Antibody substitutions at the surface of ribosomal protein uS19

The surface of small ribosomal subunit protein uS19 that this antibody Fv covered combined helices, short strands and their connecting loops. It presented aliphatic side chains, several glutamates and a tyrosine. Every structure and every effect on binding described here was a computational prediction, not a measurement.

Target sequence: MPRSIKKGPFVDNHLIKKVEKAVAGNDKRPIKTWSRRSMIVPEMVGLTIAVHNGRLHVPVYVTENMVGYKLGEFAATRTFRGHSGDRKAKGAEESKASE

Starting design: VH: EVQLQESGPSLVKPSQTLSLTCSVTGDSVTLVYWNWIRKFPGNKLEYMGYIEDDGYPHYNPSLKSRISITRDTSKNQYYLQLNSVTTEDTATYYCARLTRGFGLDYWGQGTTLTVSS VL: DVLMTQTPLSLPVSLGDQASISCRSSQSLLGIFGNNYLEWYLQKPGQSPKLLIYKASNRFSGVPDRFSGSGSGTDFTLKISRVEAEDLGVYYCFQSLHFPYTFGAGTKLELK

Predicted structure:
């Protein structure tokens, strides 16, 4: 049996409230958040969520193919200069560049 | 007060491209999506995809290699193209508005398109 | 894709009867706000589909109160308390949470 769906995907409470207000008011203005760990849920599609990467809020326009990923996956935490040589990025699967 | 109407040919030959237009009047609501749905013989409905106001389309994966949805905001129109049609694409095609929170609240009257030699 | 299973596929009734149509989804339709993204549509002969119920239980504008929707998660029901002639046609459930959105196969409400 699959696990209970009572918990659902993780989304920080403050982000849930902001998304709910934006949807209810048909408000497309970017939603600022620090919640990089929150999962992208279908209710967010069509909104712009500006996710903080440690320096600034990176605007993420949410599309259907992003559902199920975490917001932080679309707001890199570090400025890249393209190629960093032969990095063995510990703890980063893909060195997905988040650092 | 929102009205949608489909227009286009009623007959298309196999392997050609189906092209339909949806004309929209009376709409001023934001956060809506402009959709294409079709009904096959036998009353089965299929959701084909939508386009957002900013022109970003989303397609049913079952159609993604053949479907294109575009819009012209100056004419208040949006369009469906379906490439390489077969007789299995014979259906009544609807355009419809999806409003977040209410669903498909306005539909066109539908246009029947037959794919036949 | 989320599979939507409607039962029955055909529902013969007499005018004045109560009618009940079931819709089950292969995945939960309960969203993060506690809403169920399940809708009911009626297509009368010669017409386009029309929205009856949204969020599982809310009647759309102009829909008579003899229509009611209920259910949550994966199991949903549409009830018509007293069928009138204008209620005849094909009823579809539709999920608008998990893209691509999907319809049930339809239930034809028809006179005995």
């Amino acid at each position: 049996m699959p696990r209970s769906i009572k918990k659902g995907p993780f989304v920080d409470n403050h982000l849930i409230k902001k998304v709910e207000k934006a949807v209810a008011g048909n408000d497309k203005r970017p939603i600022k958040t620090w919640s990089r760990r929150s999962m992208i849920v279908p209710e967010m599609v069509g909104l712009t969520i500006a996710v903080h990467n440690g320096r600034l809020h990176v605007p993420v326009y949410v599309t259907e193919n992003m559902v199920g990923y975490k917001l932080g996956e679309f707001a890199a935490t570090r400025t890249f200069r393209g190629h960093s040589g032969d990095r063995k990025a510990k703890g980063a699967e893909e060195s997905k560049a988040s650092e | 007060e929102v009205q949608l109407q489909e227009s286009g040919p009623s007959l298309v030959k196999p392997s050609q491209t189906l092209s339909l237009t949806c004309s929209v009047t009376g709409d001023s609501v934001t956060l809506v999506y402009w959709n294409w749905i079709r009904k096959f013989p036998g009353n089965k409905l299929e959701y084909m995809g939508y386009i957002e106001d900013d022109g970003y389309p989303h397609y049913n994966p079952s159609l993604k290699s053949r479907i294109s949805i575009t819009r012209d905001t100056s004419k208040n129109q949006y369009y469906l193209q379906l490439n390489s049609v077969t007789t299995e694409d014979t259906a009544t095609y609807y355009c419809a508005r999806l409003t977040r929170g209410f669903g498909l609240d306005y539909w066109g009257q539908g246009t029947t398109l037959t794919v036949s030699s | 894709d989320v599979l939507m299973t409607q039962t029955p596929l055909s529902l013969p009734v007499s005018l004045g009867d109560q009618a009940s149509i079931s819709c089950r989804s292969s995945q939960s339709l309960l969203g993060i706000f506690g809403n169920n993204y399940l809708e009911w549509y009626l297509q009368k002969p010669g017409q386009s589909p029309k929205l009856l119920i949204y969020k599982a239980s809310n009647r759309f504008s102009g829909v008579p109160d003899r229509f009611s929707g209920s259910g949550s998660g994966t199991d949903f029901t549409l009830k018509i308390s007293r069928v009138e002639a204008e209620d005849l046609g094909v009823y579809y459930c539709f999920q608008s949470l998990h893209f691509p959105y999907t319809f049930g196969a339809g239930t034809k409400l028809e006179l005995k």

Numbering ran sequentially along each chain rather than following an antibody scheme. Each mutant was compared with the parent sequence, meaning the best design up to that point.

1. Light-chain I32Y and L97V were tried together. Light-chain Ile32 had packed against target Val11, Ile16, Val41 and Glu43, its backbone hydrogen-bonding to Glu43, while light-chain Leu97 lay on target Pro42. The mutant was expected to reduce affinity sharply. No reliable complex emerged, so crowding by the larger tyrosine was only one possible cause.

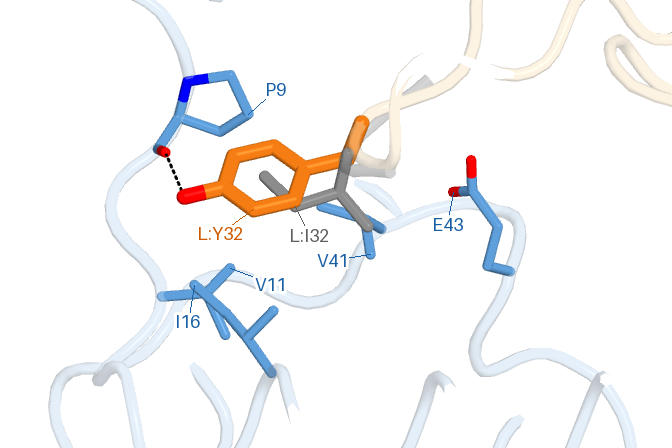
Light-chain I32Y near target Val11, Ile16, Val41 and Glu43, with the old side chain gray, the new one orange and target residues blue. In every panel, a dashed line is a polar contact in that particular model; a bond that most other predictions lack is treated as absent in the text.

2. Light-chain G31S and L97A replaced a glycine that grazed target Glu43 and the leucine on target Pro42. A large loss of affinity was expected. The binding mode was uncertain, although alanine would offer the proline ring less nonpolar surface.

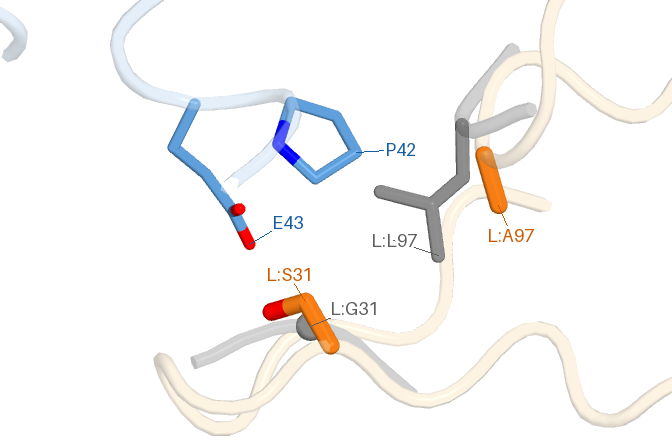
Light-chain L97A and G31S, overlaid on the parent pose, near target Pro42 and Glu43.

3. Light-chain S28H changed a serine without a steady contact, and light-chain I32R changed the isoleucine in the target's aliphatic patch. Expected affinity fell steeply. The mutant could not be placed with confidence; a long, charged arginine may have suited that patch poorly.

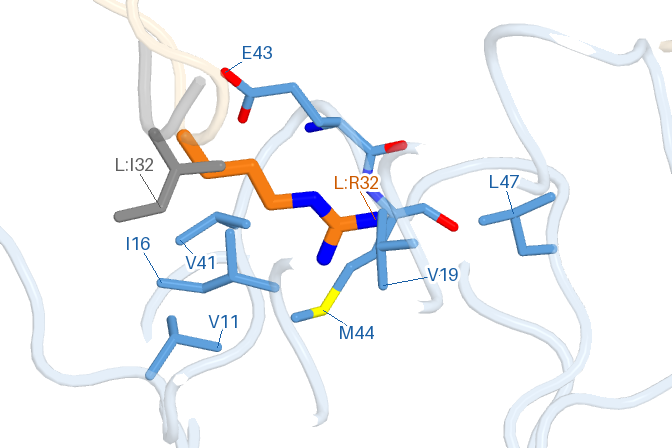
Light-chain I32R, overlaid on the parent pose, near target Val11, Ile16, Val41 and Glu43.

4. Light-chain S28Y and I32V altered the same two residues. Affinity was expected to stay about the same, and the parent sequence was retained. Light-chain Val32 lost target Val11 but kept the other contacts, light-chain Tyr28 reached target Met1 and Lys6, and light-chain Phe33 gained target Val23. Valine probably preserved enough of isoleucine's branched, nonpolar character, though the added contacts may have masked a cost.

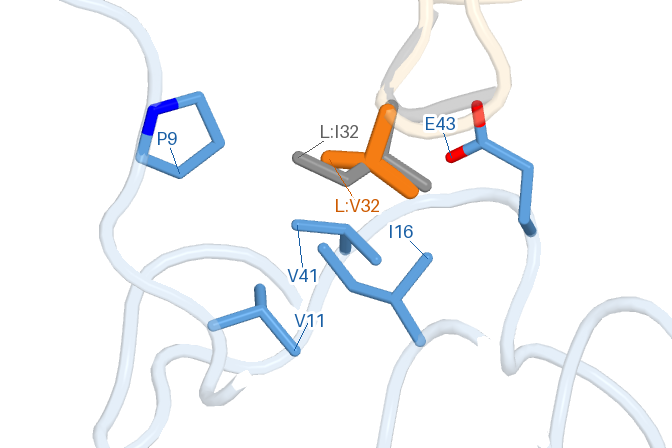
Light-chain I32V near target Val11, Ile16, Val41 and Glu43.

5. Heavy-chain L31R and Y50Q replaced a leucine resting on target Asn26 and Lys28 and a tyrosine that both packed against and hydrogen-bonded to target Glu64. The pair was expected to reduce affinity greatly. Without a trustworthy structure, charge repulsion from target Lys28 and loss of the aromatic ring both remained conjectures.

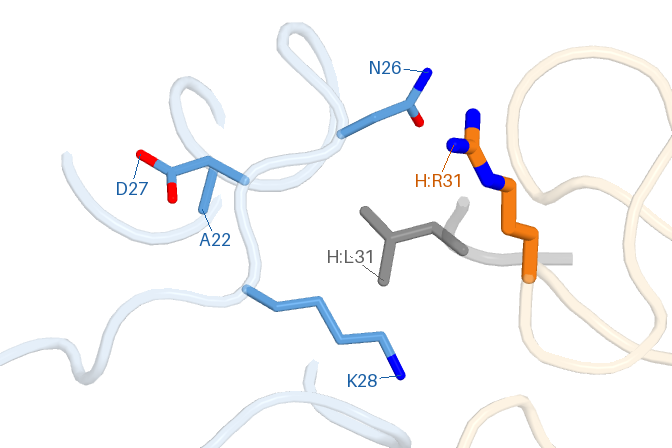
Heavy-chain L31R, overlaid on the parent pose, near target Asn26, Asp27 and Lys28.

6. Heavy-chain E52L and D54N replaced two acidic residues, each hydrogen-bonded to target Tyr61. These substitutions were expected to enhance affinity greatly, and the mutant became the parent sequence. Heavy-chain Leu52 packed on target Gly46 and Tyr61, heavy-chain Asn54 kept the hydrogen bond and added packing on Tyr61, and heavy-chain Asp53 formed a salt bridge with target Lys28. Neutral side chains probably cost less to bury beside the aromatic ring than carboxylates did, but the two contributions could not be separated.

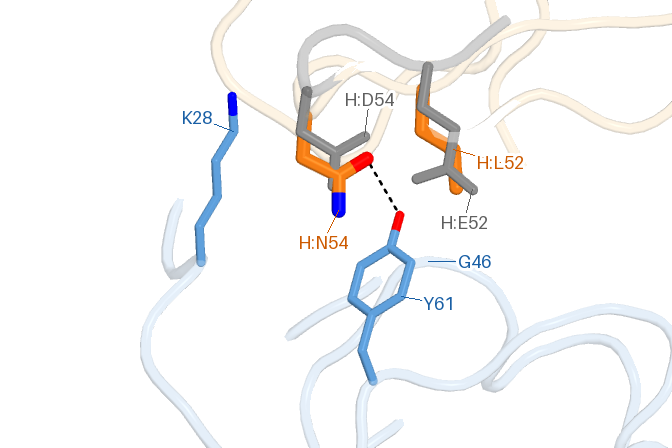
Heavy-chain E52L and D54N near target Lys28, Gly46 and Tyr61.

7. Heavy-chain Y50N and light-chain F99I removed two aromatic rings from target Glu64. A major reduction in affinity was expected. Heavy-chain Asn50 still hydrogen-bonded to the glutamate but no longer packed on it, whereas light-chain Ile99 kept its packing. Despite new contacts with target Val23 and Glu43, a hydrogen bond apparently could not replace aromatic cover around Glu64.

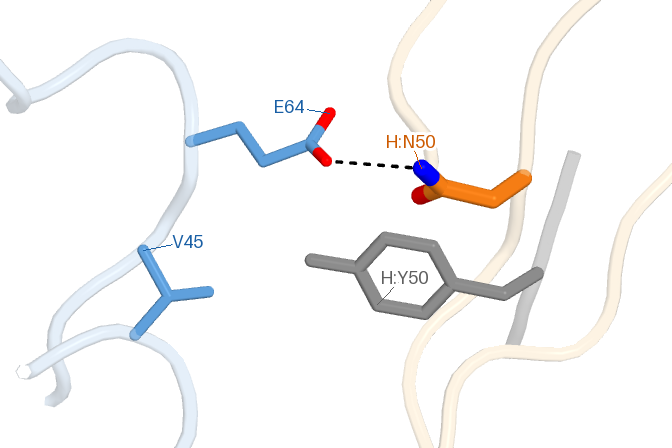
Heavy-chain Y50N near target Val45 and Glu64.

8. Heavy-chain Y50A and light-chain Y37R replaced tyrosines that packed against and hydrogen-bonded to target Glu64 and Glu43, respectively. The mutant was expected to reduce affinity. Neither new residue held a steady contact, and heavy-chain Tyr33 switched its hydrogen bond from the target Val45 backbone to Glu64. Losing the rings was the likely cost, and arginine formed no compensating salt bridge.

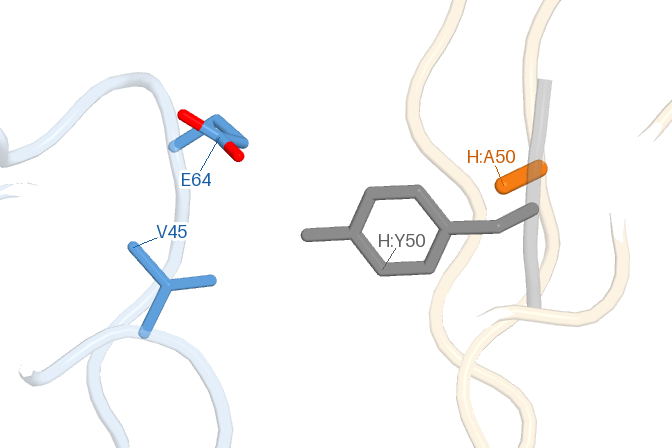
Heavy-chain Y50A near target Val45 and Glu64.

9. Heavy-chain S28K and R100Y changed a serine with no lasting contact and an arginine that packed on target Val23 and hydrogen-bonded to the target Pro42 backbone. Much weaker affinity was expected. No dependable pose was obtained, but a rigid tyrosine might have been unable to match arginine's flexible reach.

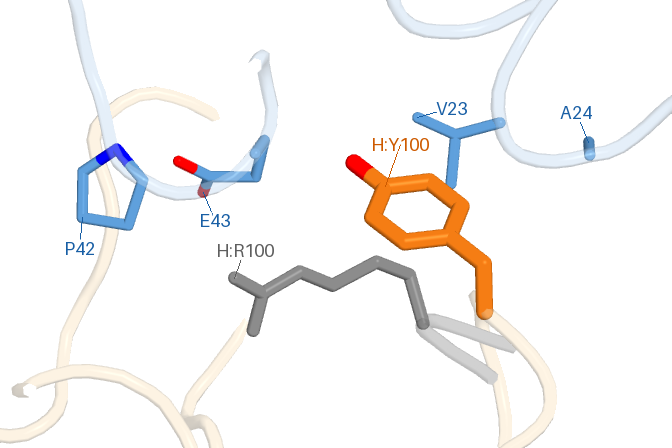
Heavy-chain R100Y, overlaid on the parent pose, near target Val23, Pro42 and Glu43.

10. Heavy-chain T30H replaced a threonine hydrogen-bonded to the target Gly25 backbone, and light-chain G31D replaced the glycine skimming target Glu43. Together they were expected to reduce affinity severely. The complex was too uncertain to interpret, leaving histidine's bulk and repulsion between the acids as possibilities.

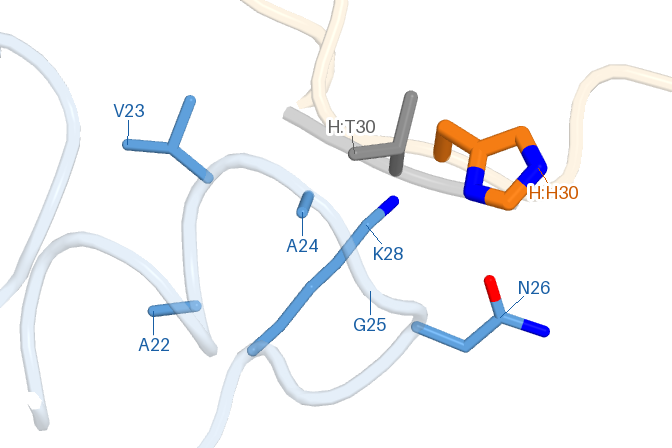
Heavy-chain T30H, overlaid on the parent pose, near target Ala24, Gly25 and Asn26.

11. Heavy-chain L31S changed a leucine that now lay on target Gly46 and Leu47, and light-chain I32K changed the isoleucine in the aliphatic patch. Expected affinity dropped by a wide margin. Light-chain Lys32 hydrogen-bonded to the target Pro9 backbone but lost packing on Ile16, Val41 and Glu43, while heavy-chain Ser31 only brushed target Lys28. The antibody shifted and lost its salt bridge to Lys28, probably because two nonpolar anchors had become polar.

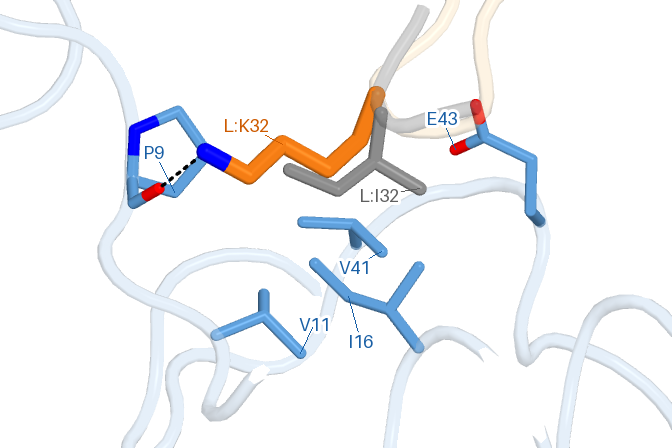
Light-chain I32K near target Pro9, Val11, Ile16, Val41 and Glu43.

12. Heavy-chain Y33L and light-chain Y101K replaced one tyrosine hydrogen-bonded to the target Val45 backbone and another lightly touching target Glu64. Little change in affinity was expected, so the parent sequence stood. Neither replacement made a steady contact, and some packing on target Tyr61 disappeared. Heavy-chain Arg100 traded its backbone partner, target Pro42, for Glu43 and Val45, which perhaps compensated.

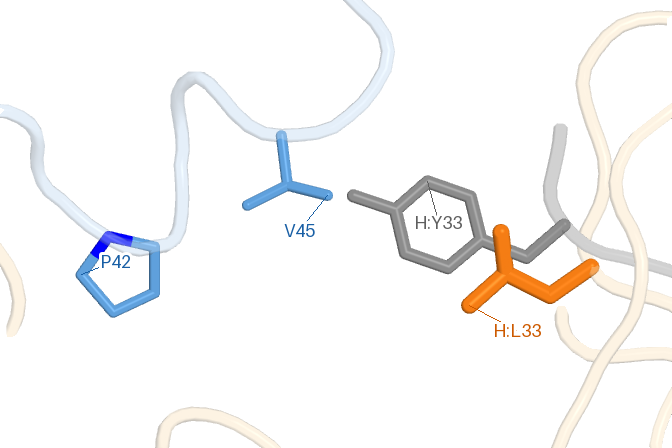
Heavy-chain Y33L near target Pro42 and Val45.

13. Heavy-chain T30G and Y33F removed side chains' hydrogen bonds to the backbone of target Gly25 and Val45, respectively. The mutant was expected to enhance affinity and was carried forward as the parent sequence. Heavy-chain Gly30 lightly touched the target from Val23 to Asn26 and at Lys28, heavy-chain Phe33 grazed Val45, and heavy-chain Leu52 stopped packing on Tyr61. Heavy-chain Leu31 gained a backbone-to-backbone hydrogen bond with target Val23. Glycine may have let the loop settle closer, although neither substitution was tested alone.

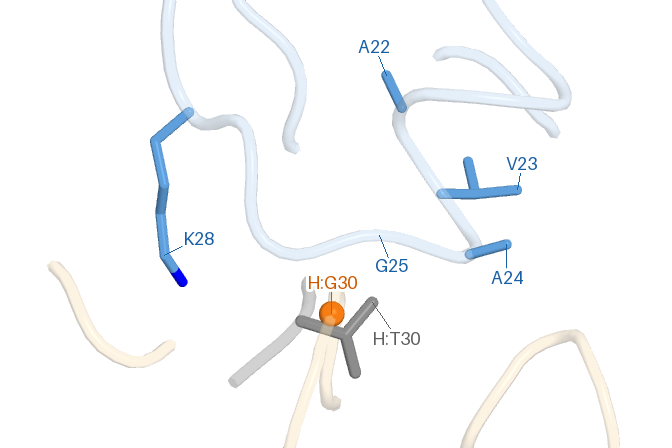
Heavy-chain T30G near target Val23, Ala24, Gly25 and Lys28.

14. Heavy-chain G101K changed a glycine without a stable contact, and light-chain F33L changed a ring lying on target Ile16, Val19, Glu20 and Glu43. Expected affinity was essentially unchanged, and the substitutions were not kept. The lysine found no partner. Light-chain Leu33 lost target Ile16 but added a backbone hydrogen bond to Glu43, and the new bond to target Val23 disappeared. Leucine seemed large enough to cover most of the ring's site.

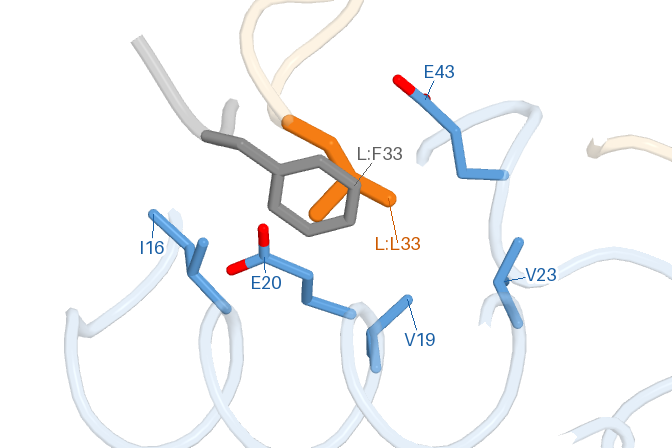
Light-chain F33L near target Ile16, Val19, Glu20 and Glu43.

15. Heavy-chain Y56S and light-chain Y37S replaced one tyrosine packed on target Tyr61 and Thr63 and another packed on target Glu43. Lower affinity was expected. Heavy-chain Ser56 only skimmed Thr63, light-chain Ser37 lost contact, and hydrogen bonds to the target Val23 and Glu64 backbones vanished. Extra packing on target Val45 and Tyr61 apparently did not make up for the missing rings.

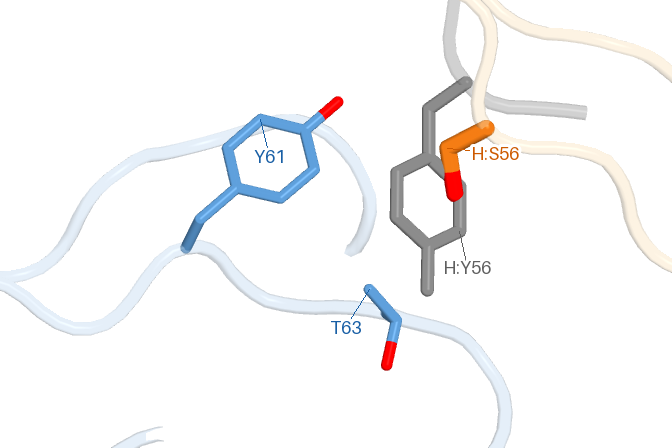
Heavy-chain Y56S near target Tyr61 and Thr63.

16. Light-chain F33V and L97E replaced the phenylalanine spanning target Ile16, Val19, Glu20 and Glu43 and the leucine on target Pro42. This combination was expected to reduce affinity. Light-chain Val33 reached only Val19 and Glu20, while light-chain Glu97 stayed on Pro42 but brought negative charge close to Glu43. Reduced coverage and repulsion probably both contributed.

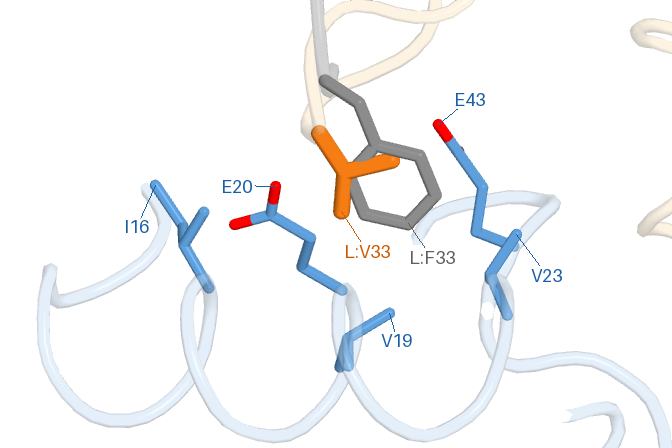
Light-chain F33V near target Ile16, Val19, Glu20 and Glu43.

17. Light-chain I32V and Y37R changed the isoleucine in the aliphatic patch and the tyrosine on target Glu43. A loss of affinity was expected. Light-chain Val32 missed target Val11 and Ile16, light-chain Arg37 again found no steady partner, and heavy-chain His58 lost contacts with target Thr63 and Glu64. Valine had been tolerated in mutant 4, which cast suspicion on the arginine, although the backgrounds differed.

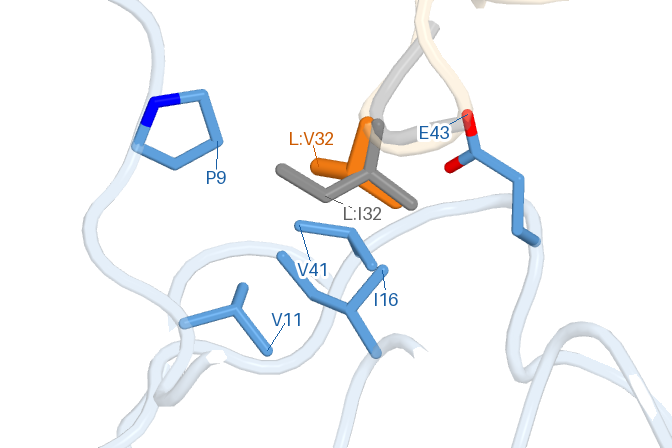
Light-chain I32V near target Val11, Ile16, Val41 and Glu43.

18. Light-chain I32N and L97K replaced that isoleucine and the leucine on target Pro42. The substitutions were expected to reduce affinity drastically. Light-chain Asn32 added a hydrogen bond to target Glu43 but lost Val11 and Ile16, light-chain Lys97 only grazed Pro42, and heavy-chain Asn54 lost its bond to target Tyr61. The extra polar contact seemed a poor exchange for nonpolar packing.

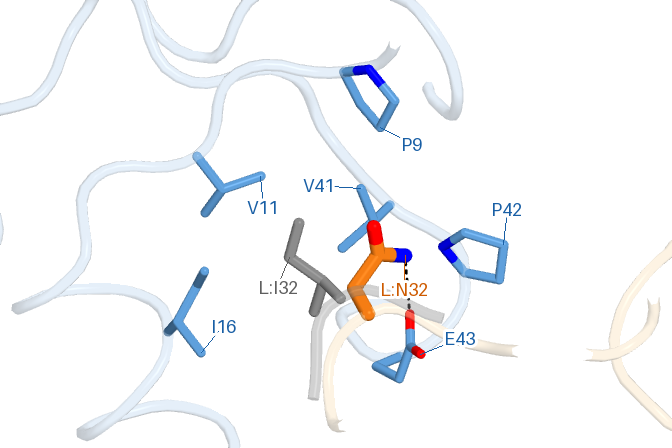
Light-chain I32N near target Val11, Ile16, Val41 and Glu43.

The best design overall was mutant 13, carrying heavy-chain T30G, Y33F, E52L and D54N with an unchanged light chain. Its interface was modelled with confidence, and it was expected to enhance affinity greatly over the starting design.

Final design: VH: EVQLQESGPSLVKPSQTLSLTCSVTGDSVGLVFWNWIRKFPGNKLEYMGYILDNGYPHYNPSLKSRISITRDTSKNQYYLQLNSVTTEDTATYYCARLTRGFGLDYWGQGTTLTVSS VL: DVLMTQTPLSLPVSLGDQASISCRSSQSLLGIFGNNYLEWYLQKPGQSPKLLIYKASNRFSGVPDRFSGSGSGTDFTLKISRVEAEDLGVYYCFQSLHFPYTFGAGTKLELK

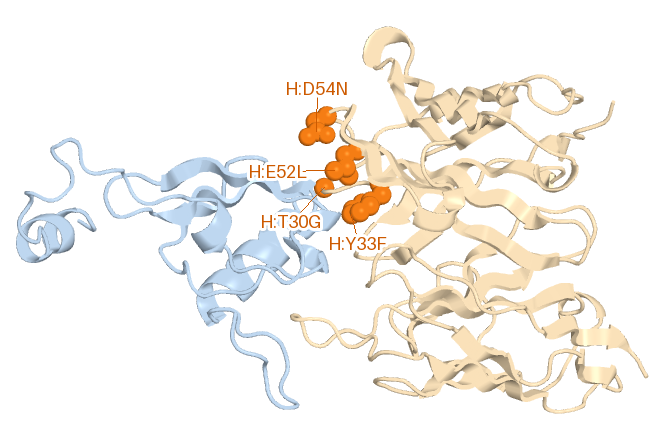
The whole final complex, with the target pale blue, the antibody pale orange and side chains differing from the start as orange spheres.

Because substitutions always came in pairs, the preferences at single positions remained inferences. On the light chain, the predictions favored branched nonpolar residues: Ile32 against target Val11, Ile16 and Val41, and Leu97 against target Pro42. They also favored light-chain phenylalanine or leucine at position 33, over target Val19 and Glu20. Aromatic rings appeared to suit the target's glutamates, with light-chain Tyr37 on Glu43 and heavy-chain Tyr50 and light-chain Phe99 on Glu64, beside heavy-chain His58.

Around target Tyr61, the predictions favored neutral heavy-chain Leu52 and Asn54 together with the ring of Tyr56. Near target Val23, they favored heavy-chain Gly30, introduced with Phe33, and the retention of heavy-chain Leu31 and Arg100. They disfavored polar or charged replacements for the nonpolar anchors, trimming the rings on the glutamates, and adding acids near target Glu43. Added positive charges never produced an expected gain in affinity, even beside the target's glutamates.